The target is phosphoglycerate mutase from Phyllobacteriaceae.

Target sequence: MRHAEALTESPTGDDFGRPLSPRGQEGATRIGNAMARFGWLPQRVLVSSAARTRQTWDLLKPAIESPELDCSIEERLYSATAGRVLDMIRESADAVNAVAIIGHNPSMHELALRLASESSDPAAFNLLRQKFPPAGIVRLEFEGSWQTLNPFEARLTHFLRPQDIAE

Starting nanobody, numbered sequentially rather than by an antibody scheme: DVQLVESGGGLVQPGGSLRLSCAASESVANDDFSAWYRQGPGEQRELVAVIVRRGFIGYADSVKGRFTISRDNAKNMVYLLMSNLRPEDTAVYYCNRDMNAPWGQGTQVTVSS

The predicted pose of the binder on its target:
């Protein structure tokens, strides 16, 4: 998932501290509610340490939080390459069935495009080839252990944006 | 360790054309992803054009019909042909072919009269 819409400026005058806009806050909440409706309940959640990614998570969490959910704030995600993000996913224990990443472009967009197999949903893939907007979420599924996840091995099942979700 | 070098940027008038080039320091054995990104002043780096495995091509809506991504496998080159350039296309342009490679310096494109 890419963080929701952020303000162009921050109270601290830096990129790291840029908070969500009011529209971004609404978008994050709508995505969280959609995840709950579809039963997308991650057991491991990795969140970048930036203000906008943490605030996105704080607005998602109420809808999908469970006793099994483990969330970590990861400084590594703030400037991560797509390859770094994939390696972080591969660190997941085999008992974990679902991982969510809340991070930044370009790495979120790039990794989603690289992981998507030929068996991916054509409509979702066609949208993803064009953009990965703020609060955009993709769902990918694969079979096997986390350590063996490679490019082109996951099926892209869904691409959702806040505007795709009925209130 | 693959190194990517962007070139071909410059100052151009509105309506002009440029061709950006991306050279790799060595052969990329599994080159299933080639993309151009751009970053304007105070903006985040965003996808402009992509070639994904088996020749699937994507463009950002803002450049569709004006920009063309292509590959020359014999020369190990990726190109971005930019036509009908506008002031809003002003940015640093970055190539990406290896998900583990750090971002290069990019190439500056400036569109102004």
């Amino acid at each position: 998932m890419r963080h929701a819409e952020a303000l162009t400026e921050s109270p601290t005058g830096d990129d790291f501290g840029r908070p969500l806009s009011p529209r971004g806050q609404e978008g994050a909440t709508r995505i969280g509610n959609a995840m709950a409706r579809f039963g997308w309940l991650p057991q491991r959640v990795l969140v970048s340490s930036a203000a906008r990614t943490r605030q996105t998570w704080d607005l998602l969490k109420p809808a999908i939080e469970s006793p099994e959910l483990d969330c970590s704030i990861e400084e590594r995600l703030y400037s991560a390459t797509a390859g770094r993000v994939l390696d972080m996913i591969r660190e997941s224990a085999d008992a974990v069935n679902a991982v969510a990443i809340i991070g930044h472009n370009p790495s979120m967009h790039e990794l989603a495009l690289r992981l998507a197999s030929e068996s991916s949903d054509p409509a979702a893939f066609n949208l993803l080839r064009q953009k990965f907007p703020p609060a955009g979420i993709v769902r990918l599924e694969f079979e096997g252990s986390w350590q063996t996840l490679n490019p082109f091995e996951a099926r892209l099942t869904h691409f959702l944006r806040p505007q795709d979700i009925a209130e | 360790d693959v190194q990517l070098v962007e070139s071909g940027g410059g100052l151009v008038q509105p309506g002009g054309s440029l061709r950006l080039s991306c050279a790799a320091s060595e052969s990329v054995a599994n080159d299933d992803f080639s993309a151009w990104y751009r970053q304007g002043p105070g903006e985040q780096r965003e996808l402009v054009a992509v070639i994904v495995r088996r020749g699937f091509i994507g463009y950002a809506d803002s450049v569709k019909g004006r920009f063309t991504i292509s590959r020359d496998n014999a020369k190990n080159m990726v190109y971005l042909l930019m036509s009908n350039l506008r002031p809003e296309d002003t940015a640093v342009y970055y190539c990406n072919r290896d998900m583990n490679a750090p971002w290069g310096q990019g190439t500056q494109v400036t569109v102004s009269s």

All structures and binding effects described here are computed, and none is measured.

Variant F33R/R54G is predicted to be strongly affinity-lowering. In the starting nanobody, F33 in CDR1 lies against the helical target residues E110, L113 and R114, and R54 in CDR2 forms a salt bridge with target E118. The variant yields no reliable binding pose. Arginine at 33 would bring positive charge toward target R114, and glycine at 54 cannot keep the salt bridge, so either may be responsible. The starting design remains the parent sequence.

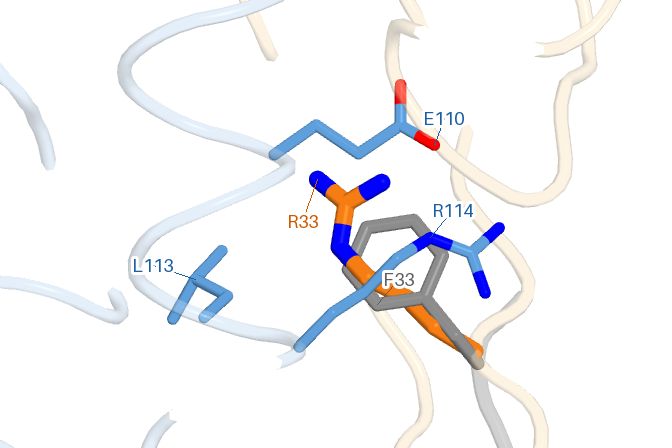
F33R laid onto the parent pose, with the old side chain in gray, the new one in orange and target E110, L113 and R114 in blue. In every panel, a dashed line is a polar contact in that particular model; some don't hold up in repeat predictions, and the text doesn't count them.

Calculations indicate that A29P/F56I/N100D favors complex formation. Position 29 in CDR1 makes no stable target contact as either residue. In CDR2, packing of F56 on target F125 gives way to glancing contact of I56 with F125 and R129. In CDR3, N100 grazes target T81, G83 and R84, whereas D100 sits near the like-charged target D87. These contacts do not explain the gain, although proline could stiffen CDR1. This variant becomes the parent sequence.

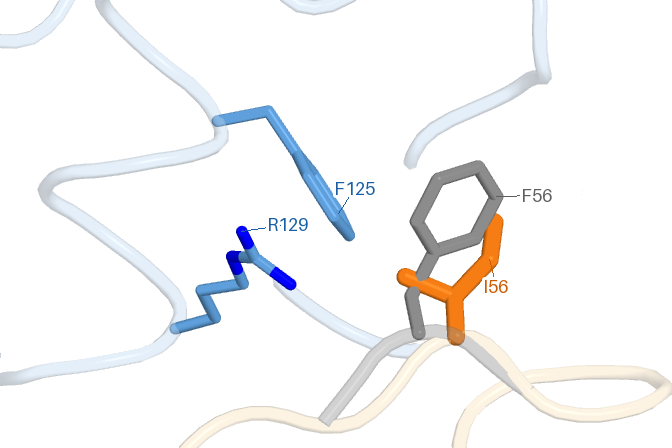
F56I with target F125 and R129.

The I56L/Y59F variant should bind about as avidly as the parent sequence. Both substitutions are conservative changes in CDR2. L56 brushes target F125 but no longer R129, and F59 skims target R129 and Q130 just as Y59 does. Such marginal contacts probably depend little on side-chain branching or on the tyrosine hydroxyl. Neither substitution is carried forward.

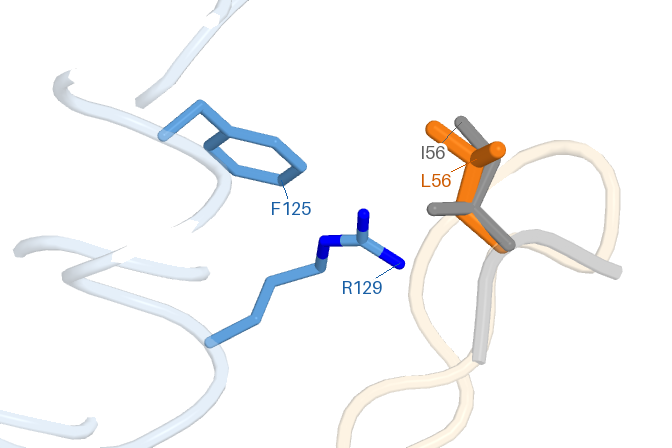
I56L with target F125 and R129.

Variant F33M/A101V is classed by the prediction as affinity-lowering and is not retained. M33 keeps the contacts of F33 with target L113 and R114 but loses E110, while V101 in CDR3 gives up a faint contact with target T81. Elsewhere in CDR3, the backbone of R97 gains a hydrogen bond to target R114 and D100 is no longer close to target D87, but M99 loses its main-chain hydrogen bond with target G83. A flexible methionine may cover the helix less well than a flat ring, though A101V could also disturb CDR3.

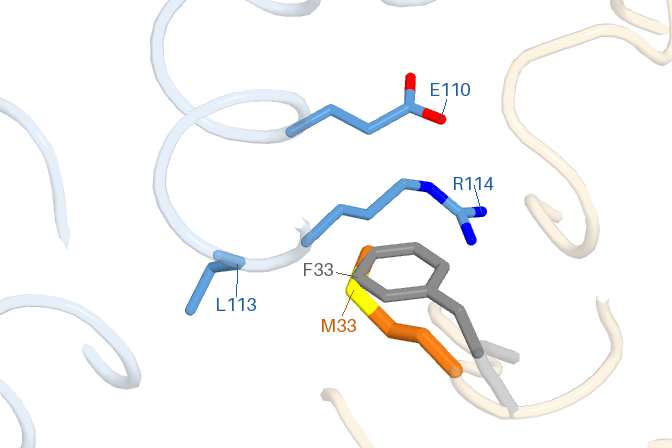
F33M with target E110, L113 and R114.

In the calculations, R97D/M99L disfavors complex formation. CDR3 position 97 only grazes target R114 with either charge. M99 nestles among target A82, G83, L86, R114 and P151, whereas L99 loses L86, P151 and the main-chain hydrogen bond with G83. The shorter, branched leucine seems not to reach as far into this pocket, although the charge reversal may contribute too. D100 again loses its proximity to target D87, without rescuing the variant. The parent sequence stands.

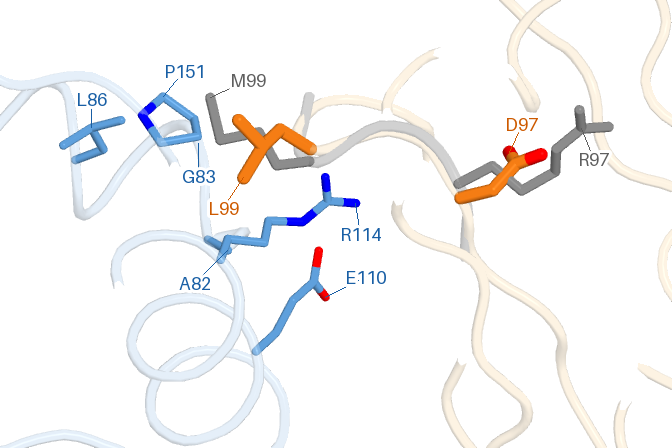
M99L and R97D with target A82, G83, L86, E110, R114 and P151.

The V50D/R53M variant is expected to bind far less avidly than the parent sequence and is set aside. In CDR2, D50 turns a slight contact with target R129 into a salt bridge, and M53 rests on target F152 as R53 does. Binder L47 gains packing on R129, and the backbones of Y59 and D61 gain hydrogen bonds to target Q130. However, binder F33 loses target E110, and framework residues Y37 and R45 lose target P106. The nanobody appears to shift toward R129, gaining polar contacts at the cost of more valuable packing.

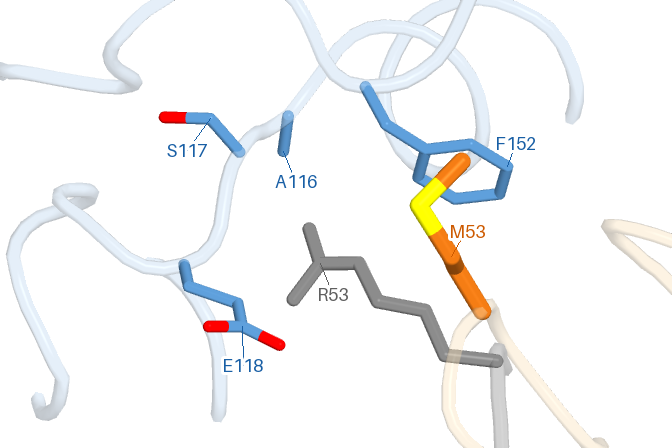
R53M with target A116, S117, E118 and F152.

Variant D32P/V52A is predicted to lower affinity sharply. In the parent sequence, D32 in CDR1 and V52 in CDR2 both lie against F152, in a target loop. No dependable pose emerges for the variant. Proline could distort the CDR1 backbone and alanine offers less nonpolar surface, so both plausibly weaken the hold on this aromatic ring. Neither is kept.

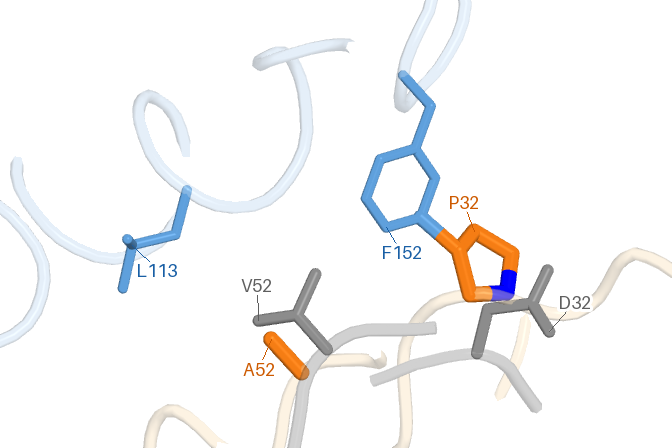
V52A and D32P with target L113 and F152.

The computed effect of V52M/D100L is to disfavor complex formation strongly. The variant cannot be placed on the target with confidence, and the parent sequence is unchanged. Methionine may be too long for the space that V52 fills beside target F152. Leucine at 100 would remove the apparent repulsion with target D87, but any such benefit is insufficient in this combination.

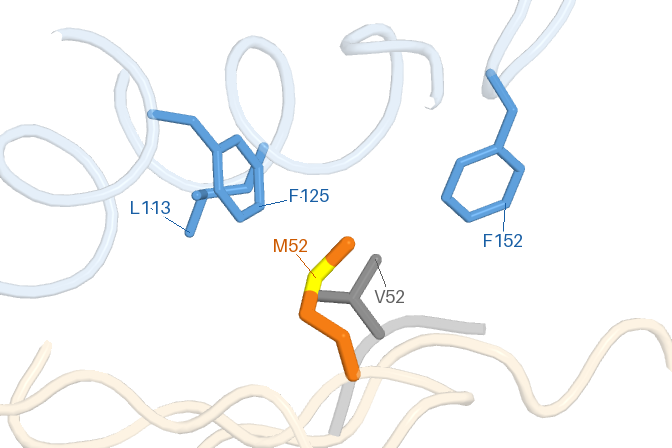
V52M with target L113, F125 and F152.

The R53W/N96Y/M99Y variant should bind much less avidly than the parent sequence. Large aromatic rings replace R53, which contacts target F152, N96, which hydrogen-bonds from CDR3 to target E110 and R114, and the pocket-filling M99. The model finds no convincing pose. Crowding at the closely fitted positions 96 and 99 is a likely cause, but the substitutions are not tested separately. All are discarded.

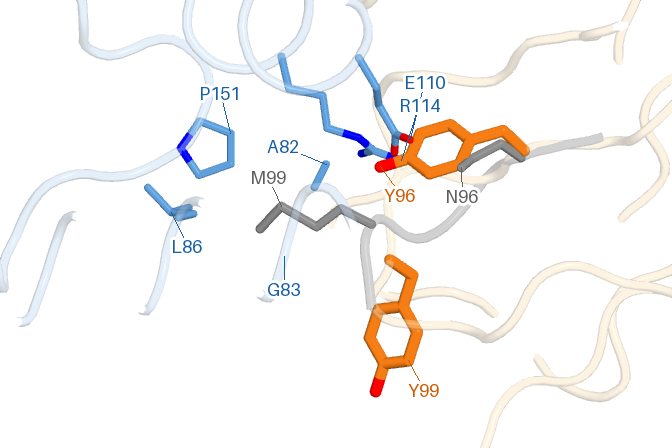
M99Y and N96Y laid onto the parent pose, with target A82, G83, L86, E110, R114 and P151.

Variant D32F/D98W/D100L is rated in the prediction as severely affinity-lowering and is not adopted. In the parent sequence, D32 contacts target F152, D98 in CDR3 skims target R114 and D100 lies near target D87. The variant has no well-defined pose. Exchanging these aspartates for bulky hydrophobic residues may alter the loop shapes, and it removes negative charge near R114.

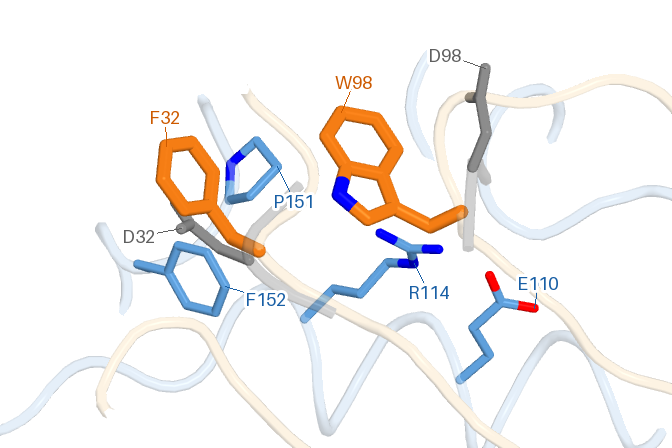
D98W and D32F laid onto the parent pose, with target E110, R114, P151 and F152.

Calculations indicate that G58L/N96E/M99Q strongly disfavors complex formation, again leaving no reliable pose. Leucine adds bulk in CDR2 where G58 passes close to target R129. Glutamate at 96 would place negative charge beside target E110, a hydrogen-bond partner of N96. Glutamine resembles methionine in length but brings a polar amide to the largely nonpolar pocket around target L86. Any of these could account for the loss, and the parent sequence is retained.

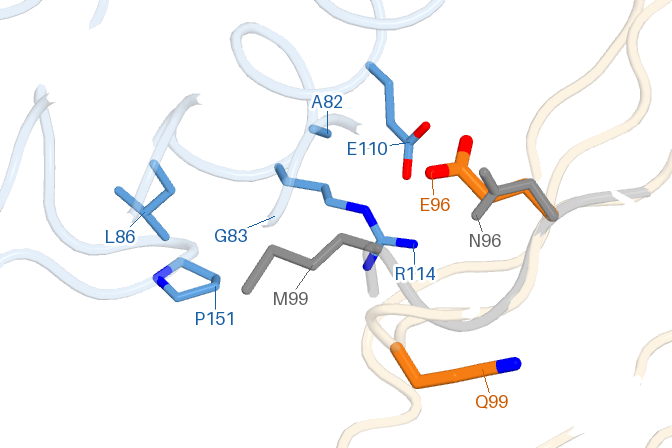
M99Q and N96E laid onto the parent pose, with target A82, G83, L86, E110, R114 and P151.

The R53S/I57V/Y59L variant is expected to bind less avidly than the parent sequence and is dropped. All its substitutions lie in CDR2. S53 still meets target F152, V57 preserves the backbone hydrogen bond of I57 to target R129, and L59 still brushes target R129 and Q130. The contacts therefore leave the decline unexplained, though smaller side chains may support the loop less well.

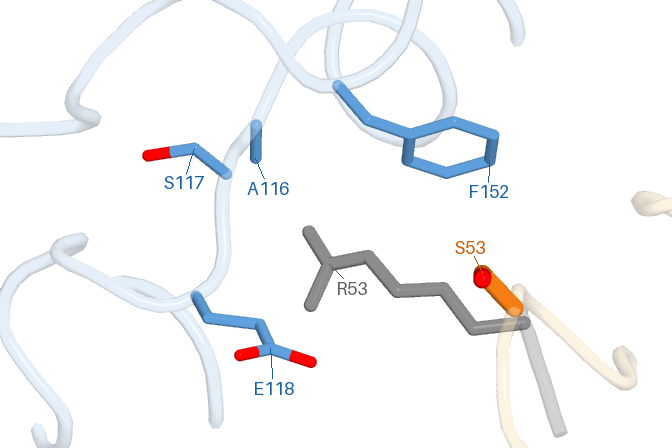
R53S with target A116, S117, E118 and F152.

Variant V52D/D98E is predicted to be strongly affinity-lowering, and no credible pose is obtained. D98E preserves the charge and only lengthens a side chain at the fringe of target R114. V52D is the likelier cause, because it would put a carboxylate where valine lies against the nonpolar ring of target F152. The parent sequence stays in place.

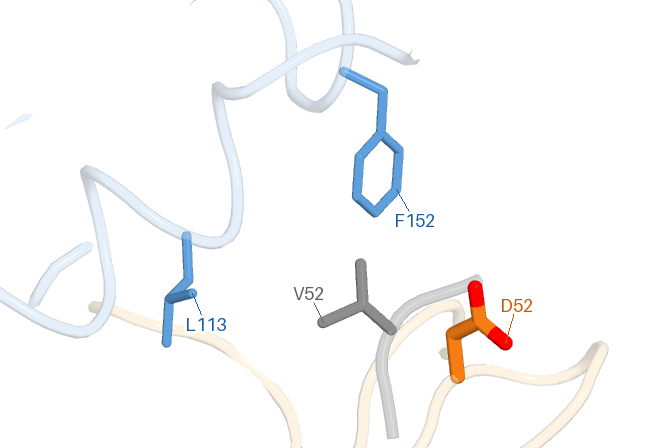
V52D laid onto the parent pose, with target L113 and F152.

According to the calculations, G55D/I56H favors complex formation. Position 55 in CDR2 has no consistent target contact before or after. Whereas I56 only grazes target F125 and R129, H56 packs against both, perhaps because its flat, polar ring suits an aromatic neighbor as well as an arginine. Binder V50 also settles onto R129, and the backbone of R97 gains a hydrogen bond to target R114. An indirect contribution from D55 cannot be excluded. This variant becomes the parent sequence.

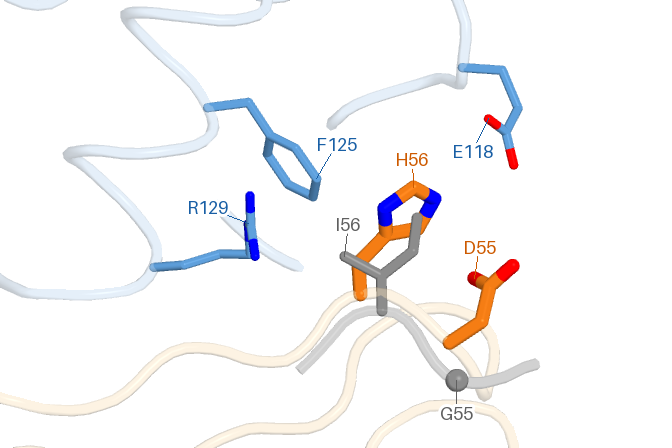
I56H and G55D with target E118, F125 and R129.

The D32Y/F33L variant should bind less avidly than this new parent sequence and is not carried forward. Y32 maintains the contact of D32 with target F152, but binder V52 loses its own. L33 touches target L113 and R114 without reaching E110, suggesting that leucine covers less of the helix than phenylalanine does.

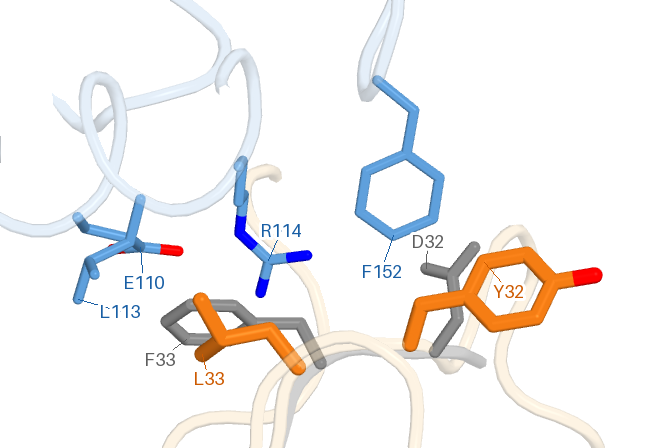
F33L and D32Y with target E110, L113, R114 and F152.

Variant F33Y/V52T/D98M is computed to lower affinity greatly, and it binds in a different modelled pose. Y33 exchanges the packing of F33 along the target helix for a hydrogen bond to R114 and contact with P151 and F152. T52 keeps target F152, loses F125, and contacts and hydrogen-bonds to target E153. M98 brushes only target R114, whereas D98 also skims E110. The added hydroxyls may draw the nanobody into a poorer arrangement. The parent sequence is kept.

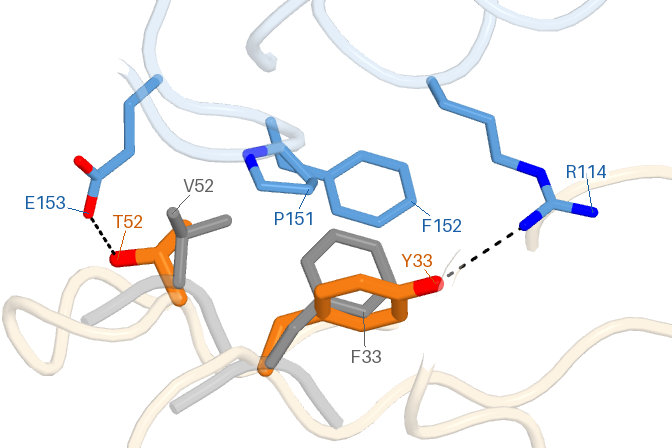
F33Y and V52T with target R114, P151, F152 and E153, the parent binder laid onto the new pose.

Calculations indicate that F33M/D98P strongly disfavors complex formation, so it is not retained. Here M33 preserves the contacts of F33 with target E110, L113 and R114, while P98 grazes only R114. Binder R53 gains a hydrogen bond to the backbone of target S117, but V52 loses target F152 and M99 loses its main-chain bond with target G83. Proline may strain CDR3, although that bond is also lost in F33M/A101V, so methionine at 33 could share responsibility.

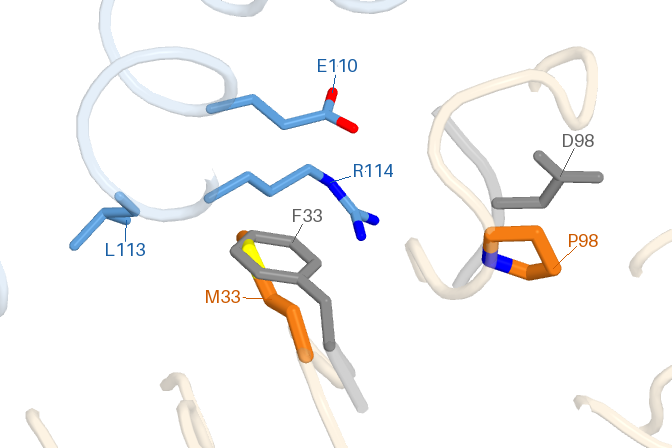
F33M and D98P with target E110, L113 and R114.

The best design carries A29P, G55D, F56H and N100D relative to the start. It is predicted to bind far better than the starting nanobody, with a confidently modelled interface.

Final sequence: DVQLVESGGGLVQPGGSLRLSCAASESVPNDDFSAWYRQGPGEQRELVAVIVRRDHIGYADSVKGRFTISRDNAKNMVYLLMSNLRPEDTAVYYCNRDMDAPWGQGTQVTVSS

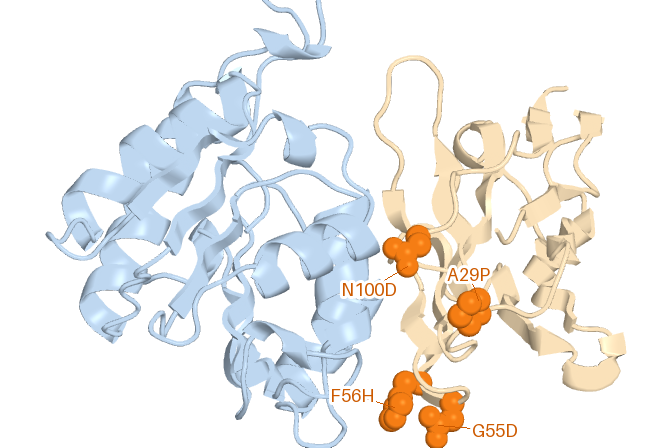
The final complex, with the target in pale blue, the binder in pale orange and side chains that differ from the start as orange spheres.

Against this target, the predictions favor phenylalanine at binder position 33, lying across target E110, L113 and R114, and an unbranched, nonpolar methionine at 99, seated among target A82, G83, L86 and R114 with its backbone bonded to G83. They also favor a small amide at 96 to hydrogen-bond with target E110, and a compact hydrophobic valine at 52 against target F125 and F152. Every variant altering one of these positions fares worse, although always with accompanying substitutions.

Around this core, the models favor H56, introduced with D55, against target F125 and R129, with V50 and the I57 backbone also engaging R129. Binder D32 and R53 flank target F152, and R53 forms a salt bridge with target E118 in the final model. The unvaried framework supplies Y37 and W103 on target P106, L47 on H109, K64 on Q130, and salt bridges from E46 to target R2 and from D61 to target K131.

The predictions tolerate conservative changes at the light contacts of positions 56 and 59, and they tolerate D100 near target D87. They argue against charge or added hydroxyls at 33 and 52, bulky or acidic replacements at 96, and trading existing packing for new polar contacts.